Interviewer: The target is a YolD-like family protein from Bacillaceae: EWNRIIFEAMEFASYLSIQYIHNYRLYHIIGRVHYYDQLNKTLRFKEKDSGKIHYIHVSSIKDIKTAPSSP

The starting antibody Fv, with heavy (HC) and light (LC) chains each numbered sequentially, is: VH: EVKLVESGGGLVKPGGSLKLSCAASGFNFSRSWMSWVRQTPEKRLEWVVSIGGKGYSDYLDSVKGRFTVSRDNARNILYLQMTSLRSEDTAMYFCARQTRPQFGGPPPLAVWGAGTSVTVSS VL: DVLMTQTPLSLPVSLGDQASISCRSSQTYPDDFGDELLDWFLQKPGQSPKLLIYKASKRFSGVPDRFSGSGSGTDFTLKISRVEAEDLGVYYCFQNDFDQGTFGGGTKLEIK

Modelled complex:
């Protein structure tokens, strides 16, 4: 389940690859989950290269994977 | 008994380098987030960086590019490599163990060492 | 940058008094994320800081129940219902989102 992938990535400070839909477009970003609000089902996700913070509702996610490499 | 022992502090001139160590025992080091926190002579606490098993947080802005956190999980040692030191880096440096991450937020800084003193002075 | 403002800077008390310490964060989060990130520490003279409260209101193991934390959003309070001599020292609030961590400036609890 995606909750386990998210939780383990937070523990290890591992990068994740997330694909999600926003405004009818598919986005693909690599970064780290800083915080997962399970009650509101929202990830605070810092994109690796840009440093931008994304607030991603889990219902918009199409795929989550561990990133191929970590720092 | 959980134990954190910092070492490697000292007197250094501006522009110099030091490498701090924190020897850890009494807990599962490799599964714990660890942090460096410093306390200035004015008693302000400044969080420097945290490190998980395979990655790390962003650094305190004033030390970015000058400080590097690392860990040796086989020997249970946390490191802070400091370069281009400035007088503002003068502080007592603590290592701290965070609890393991849980749902709903970052783990708190639950156990702290006694600190090692760094003085950056001409 | 997150700014954590603590008040008062110094809080003189008599033993047995109630004490109240405030912390305000400049960072806002959707819903109650900020509550999950707010911790309190006590540093007694000559010692390292010790964790008292995490997630705004949860007492850490071994912390007496005379300590309580409350607040939400940007405004947080630590209360001590009956101050004892072992409670004297400097109290710090702290907010951390895995990216950046920020301590408040400290509040010294001392005998008047």
């Amino acid at each position: 389940e995606w909750n386990r992938i998210i939780f383990e990535a937070m523990e290890f400070a591992s990068y994740l690859s997330i694909q999600y839909i926003h405004n009818y477009r598919l986005y693909h970003i690599i970064g780290r989950v800083h915080y997962y609000d399970q009650l509101n089902k929202t990830l605070r996700f810092k994109e690796k290269d840009s440093g931008k913070i994304h607030y991603i509702h889990v219902s918009s996610i199409k795929d989550i994977k561990t990133a191929p490499s970590s720092p | 008994e959980v134990k954190l022992v910092e070492s490697g502090g000292g007197l250094v001139k501006p522009g110099g380098s030091l490498k701090l160590s924190c020897a850890a025992s009494g807990f599962n080091f490799s599964r714990s987030w660890m942090s460096w926190v410093r306390q200035t002579p004015e008693k302000r606490l400044e969080w420097v960086v945290s490190i998980g098993g395979k990655g790390y947080s962003d650094y305190l802005d004033s030390v970015k590019g000058r400080f590097t956190v690392s860990r040796d999980n086989a020997r249970n040692i946390l490191y802070l490599q400091m370069t281009s030191l400035r007088s503002e880096d003068t502080a007592m440096y603590f290592c701290a163990r965070q609890t393991r991450p849980q749902f709903g937020g970052p783990p708190p800084l639950a156990v702290w060492g006694a600190g090692t003193s760094v003085t950056v002075s001409s | 940058d997150v700014l954590m403002t603590q008040t008062p800077l110094s809080l003189p008390v008599s033993l047995g008094d109630q004490a109240s310490i405030s912390c305000r964060s400049s960072q806002t989060y959707p819903d109650d994320f900020g509550d999950e990130l707010l911790d309190w520490f006590l540093q007694k003279p000559g010692q390292s800081p010790k964790l008292l409260i995490y997630k705004a209101s949860k007492r850490f193991s071994g912390v007496p129940d005379r300590f309580s934390g409350s607040g939400s959003g940007t405004d947080f309070t630590l209360k001590i219902s009956r101050v004892e001599a072992e409670d004297l020292g400097v109290y710090y609030c702290f907010q951390n989102d895995f990216d950046q961590g920020t301590f408040g400036g400290g509040t010294k609890l001392e005998i008047k």

Where does it sit?

Designer: The HC loops mostly meet a target helix around Met10, Glu11 and Phe12, while the LC loops cover strands bearing His34, Tyr35, Arg44, Lys46 and Tyr55. All structures and outcomes here are computed, not measured.

Interviewer: What does LC F33I, in CDR-L1, do?

Designer: Predicted affinity rises, making this the parent for subsequent mutations. The smaller isoleucine keeps phenylalanine's contacts with target Tyr35 and Arg44 but gives up Tyr55. LC Phe98 now reaches Tyr35, although other contacts there disappear. A compact hydrophobic side chain may simply fit better.

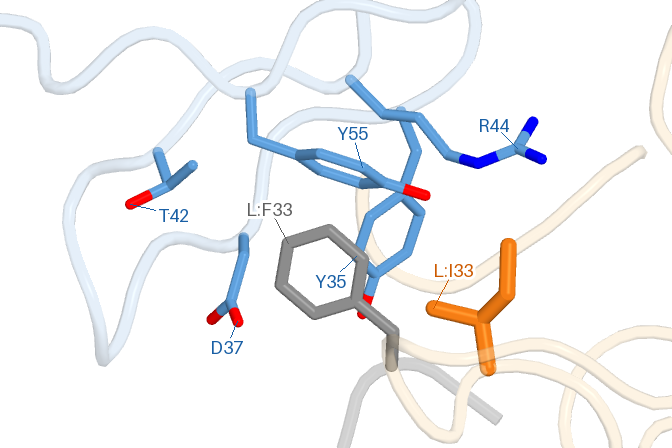
LC F33I near target Tyr35, Arg44 and Tyr55, with the old side chain gray, the new orange and target residues blue. These views use one predicted model apiece and draw its polar contacts as dashes; the discussion ignores those that don't recur across predictions.

Interviewer: And HC Y56D and P107L with LC G34A?

Designer: Together they are expected to reduce affinity. The pose shifts: HC position 56 trades target Pro71 for Tyr15, HC Leu107 reaches Ala13, and LC position 34 stays uninvolved. HC Trp33 exchanges its hydrogen bonds to the Met10 and Glu11 backbone for one to Ala13. No single mutation can be blamed.

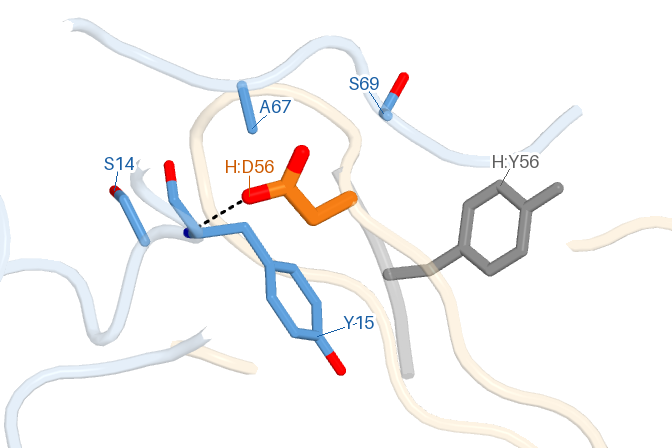
HC Y56D near target Tyr15 and Ser69, with the old binder overlaid on the new pose.

Interviewer: What about HC G52N, in CDR-H2?

Designer: Predicted affinity falls sharply. The glycine only grazes target Glu11, Phe12 and Ala13, and the variant has no reliable placement. Asparagine may lack room among this parent's side chains.

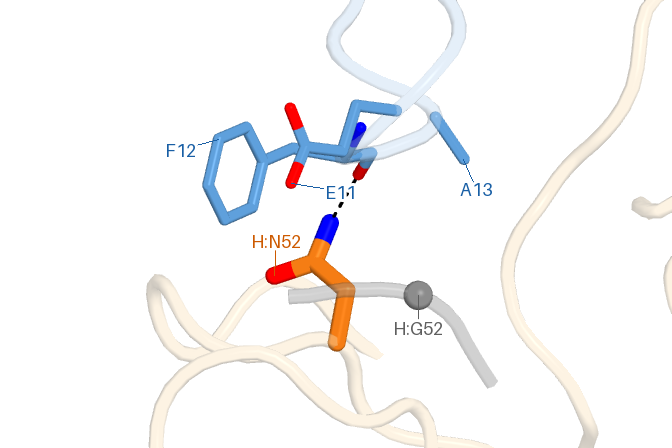
HC G52N beside target Glu11, Phe12 and Ala13.

Interviewer: How does LC Y29L fare?

Designer: It is less likely to bind, by the model. The tyrosine just brushes target Arg44, and with leucine the pose is uncertain, so contacts explain little.

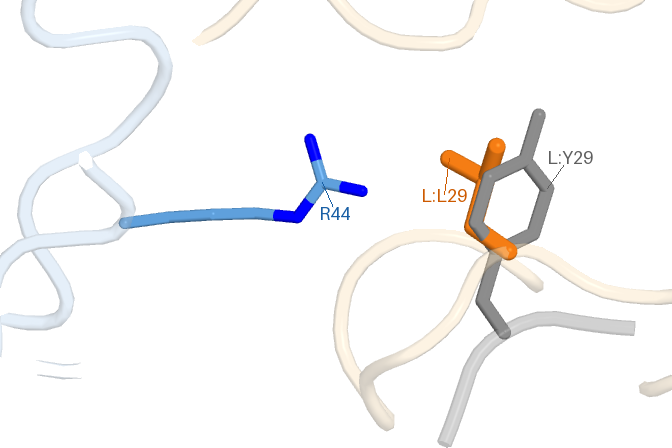
LC Y29L near target Arg44, with the variant overlaid on the parent's pose.

Interviewer: And LC D32P, in the same loop?

Designer: That is expected to reduce affinity. Proline rests against target Tyr55, where aspartate had no lasting contact, but LC Phe98 loses its backbone hydrogen bond to target Arg32. Stiffening one loop may disturb its neighbour.

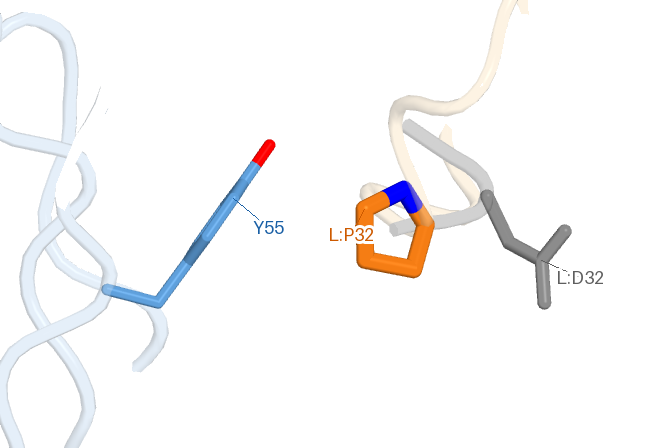
LC D32P beside target Tyr55.

Interviewer: What happens with HC P107L alone?

Designer: Predicted affinity falls. This CDR-H3 proline has no persistent target contact, yet replacing it leaves no dependable pose. Its ring perhaps holds the loop in shape.

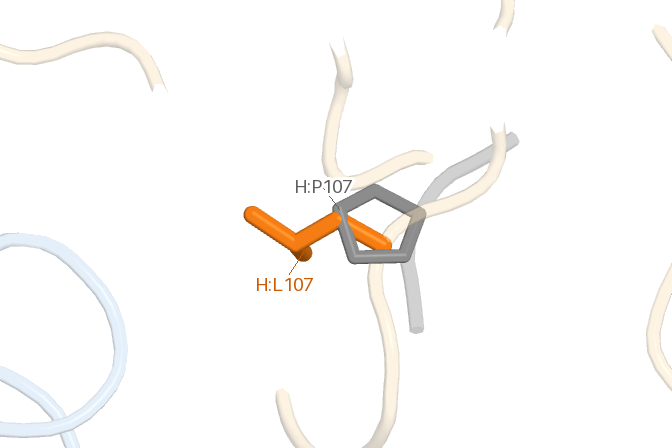
HC P107L, with no target residue close enough to draw.

Interviewer: Suppose HC S30F, G52P and D58E come together?

Designer: The model makes that variant less likely to bind. HC Phe30 and Pro52 press on target Phe12, which their predecessors only skimmed, and HC position 58 switches its salt bridge from Lys46 to Arg32. However, HC Lys54 and Trp33 lose hydrogen bonds to the target's Phe12 and Met10 backbone, possibly outweighing the added packing.

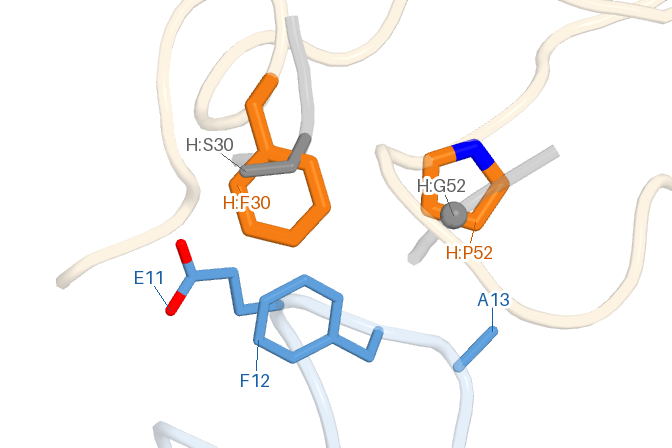
HC G52P and S30F near target Glu11, Phe12 and Ala13.

Interviewer: What of HC W33V, G52N and Y56D?

Designer: This combination is expected to enhance affinity and becomes the parent. The pose shifts. HC Val33 lies against target Phe12, giving up tryptophan's hydrogen bonds to the Met10 and Glu11 backbone. HC Asn52 hydrogen-bonds to the Ala13 backbone, and HC Asp56 meets Tyr15 instead of Pro71. HC Arg31 moves its salt bridge from Glu11 to Glu8, and HC Asp58 pairs with Arg32. Since G52N alone fares poorly, removing the bulky tryptophan may make room for asparagine, though this trial cannot apportion credit.

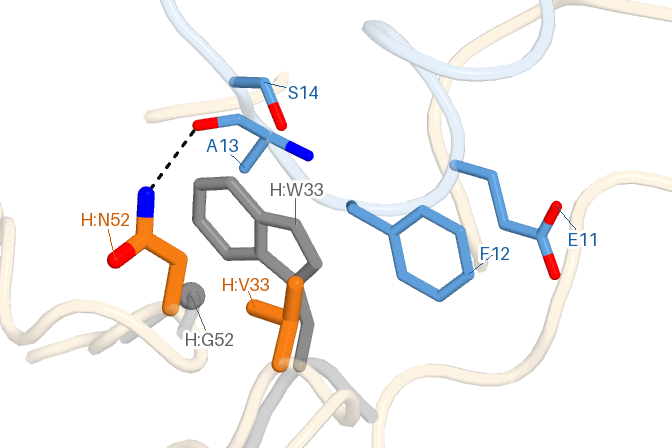
HC W33V and G52N near target Phe12 and Ala13, with the old binder overlaid on the new pose.

Interviewer: Next, HC R100N and P101K with LC D99L?

Designer: Predicted affinity is essentially unchanged, so the parent stays. Both HC positions let go of target Glu11, and LC position 99 swaps salt bridges with Arg32 and Lys46 for packing against Ala13 and Arg32. In the shifted pose, HC Gln102 engages Met10, Tyr35 and the Tyr36 backbone, which may compensate.

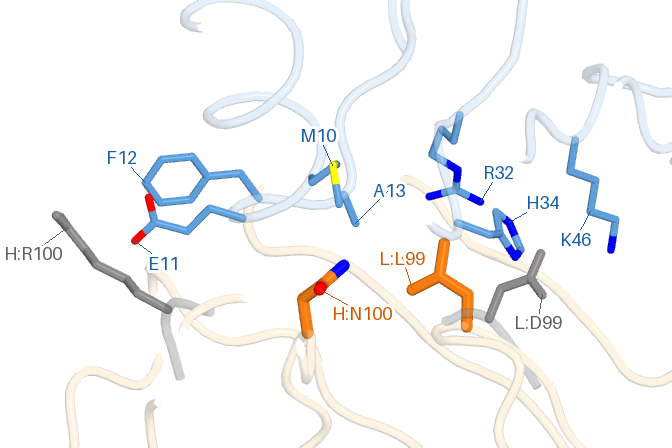
LC D99L and HC R100N near target Glu11, Arg32, His34 and Lys46.

Interviewer: What does LC F98L do in CDR-L3?

Designer: Predicted affinity falls. Phenylalanine spans target Met10, Ala13, Arg32 and His34, whereas leucine holds only Arg32 and His34. LC Asp99 also slips off His34. With these surrounding loops, leucine seems to fill the space less well.

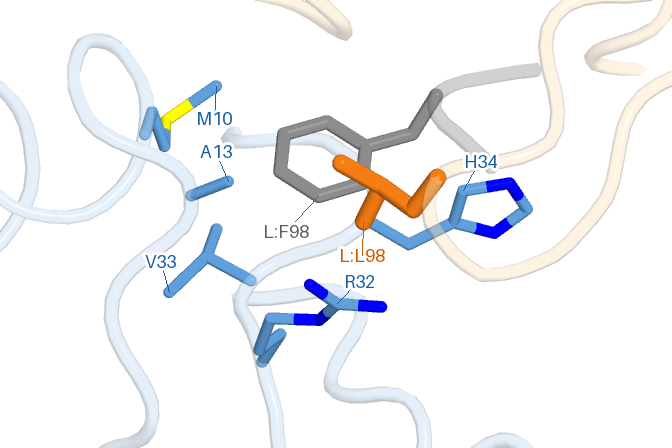
LC F98L among target Met10, Ala13, Arg32 and His34.

Interviewer: And LC F98L together with HC Q98R and F103P?

Designer: That variant is more likely to bind, by the model, and is the new parent. LC Leu98 now retains target Ala13 alongside Arg32 and His34. HC Pro103 settles on Phe7, where phenylalanine had no stable contact, and LC Asp97 gains a hydrogen bond to His34, although LC Asp99 loses its Arg32 salt bridge. HC position 98 makes no steady contact either way. The HC mutations evidently matter, perhaps by reshaping CDR-H3, but their effects cannot be separated.

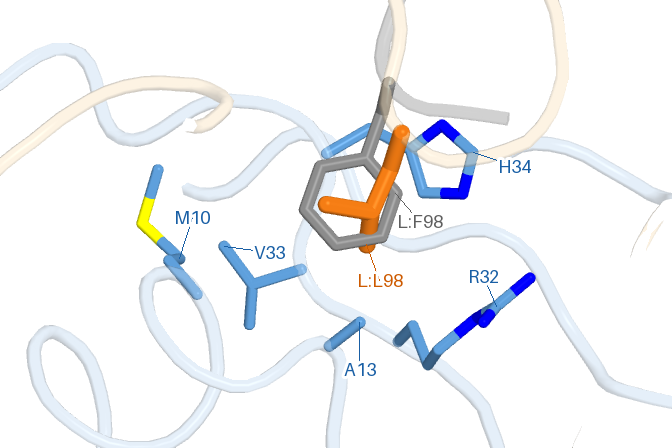
LC F98L beside target Met10, Ala13, Arg32 and His34.

Interviewer: How about HC K54E with LC P30L and L98D?

Designer: They are expected to reduce affinity. HC position 54 stays against target Ser69, but LC Leu30 loses proline's contact with Tyr55. LC Asp98 merely grazes His34, abandoning Ala13 and Arg32, and LC Asp97 loses its Arg44 salt bridge. A short, charged side chain probably replaces leucine's packing poorly.

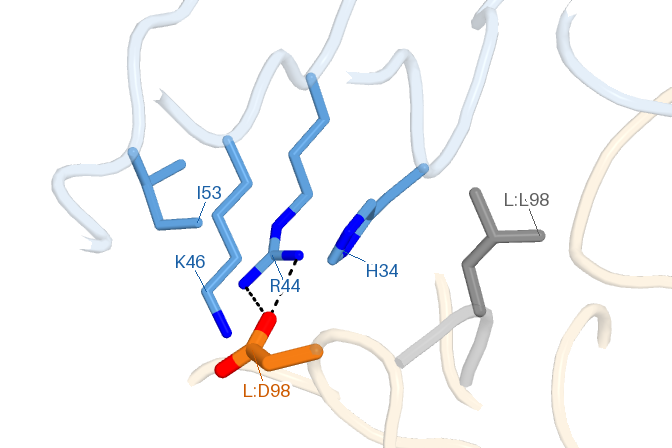
LC L98D near target His34, Arg44 and Lys46, with the old binder overlaid on the new pose.

Interviewer: What does HC P107L do in this parent?

Designer: Predicted affinity drops steeply. Proline lightly touches target Met10 and Glu11, while leucine makes no lasting contact. Despite new backbone hydrogen bonds from HC Arg100 to the target, HC Pro103 leaves Phe7 and HC Val33 leaves Phe12. This again suggests a role in loop shape.

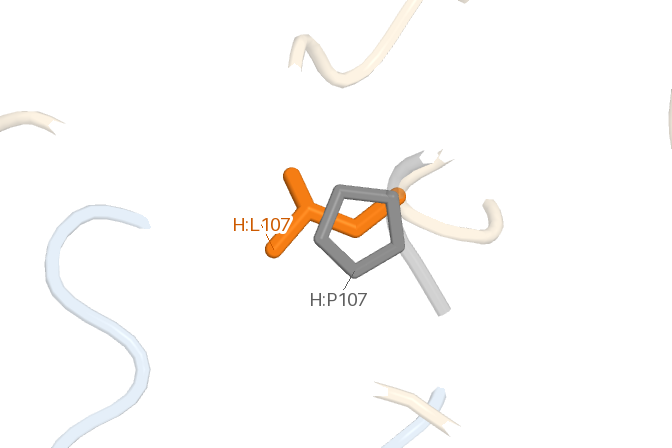
HC P107L, with the old binder overlaid on the new pose and no target residue near enough to draw.

Interviewer: And HC D56L with LC D97H and L98V?

Designer: By the model, that is far less likely to bind, and no trustworthy pose emerges. The original residues contact target Tyr15, His34, Arg44, Ala13 and Arg32. Losing the acid facing Arg44 is one plausible cause.

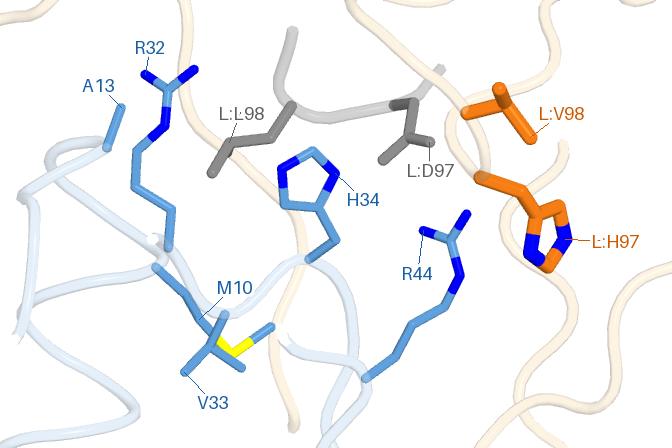
LC L98V and D97H near target Arg32, His34 and Arg44, with the variant overlaid on the parent's pose.

Interviewer: What about HC D56E with LC D97E and L98F?

Designer: These are expected to reduce affinity greatly. HC Glu56 keeps target Tyr15 and adds Ser69, but LC Glu97 loses the His34 hydrogen bond and Arg44 salt bridge, and LC Phe98 retains only Ala13. The charges are preserved, so side-chain length and fit seem to matter.

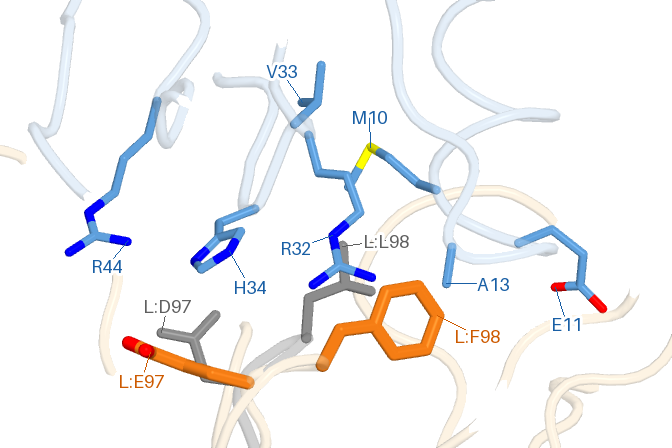
LC L98F and D97E near target Ala13, Arg32, His34 and Arg44.

Interviewer: And LC P30Y?

Designer: Predicted affinity falls. Tyrosine loses proline's contact with target Tyr55, and LC Tyr29 comes away from Arg44. As leucine also misses Tyr55, proline may be what positions this loop.

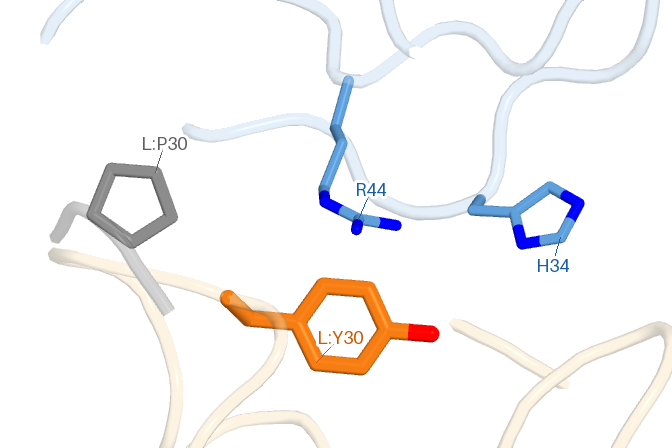
LC P30Y near target His34 and Arg44, with the old binder overlaid on the new pose.

Interviewer: Which design comes out best overall?

Designer: The one carrying HC W33V, G52N, Y56D, Q98R and F103P with LC F33I and F98L. Its predicted affinity is far above the start's, with moderate confidence in the interface. Its sequence is: VH: EVKLVESGGGLVKPGGSLKLSCAASGFNFSRSVMSWVRQTPEKRLEWVVSINGKGDSDYLDSVKGRFTVSRDNARNILYLQMTSLRSEDTAMYFCARRTRPQPGGPPPLAVWGAGTSVTVSS VL: DVLMTQTPLSLPVSLGDQASISCRSSQTYPDDIGDELLDWFLQKPGQSPKLLIYKASKRFSGVPDRFSGSGSGTDFTLKISRVEAEDLGVYYCFQNDLDQGTFGGGTKLEIK

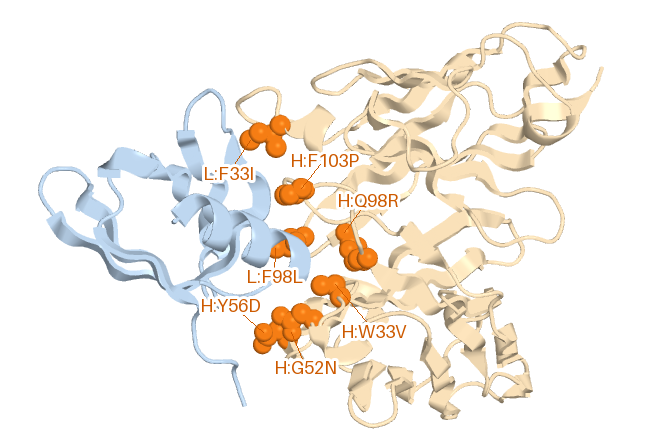
The final complex, with the target pale blue, the binder pale orange and mutated side chains as orange spheres.

Interviewer: So what does this target want from a binder?

Designer: Along the target's helix and adjoining loop, the predictions favor compact hydrophobic residues, HC Pro103 on Phe7 and HC Val33 on Phe12, with HC Arg31 pairing with Glu8 and HC Asn52 bonding to the Ala13 backbone. The basic strands suit aspartates: HC Asp58 for Arg32, LC Asp97 for Arg44 and His34, and, less critically, LC Asp99 for Lys46. Nonpolar packing comes from LC Ile33 on Tyr35, LC Pro30 on Tyr55, and LC Leu98 across Ala13, Arg32 and His34.

The predictions discourage replacing HC Pro107, LC Pro30 or LC Tyr29, and disfavor combinations that alter LC Asp97 or put a charge at LC position 98. HC Asn52 and LC Leu98 are favored only with their accompanying mutations, so judge each side chain together with its neighbours.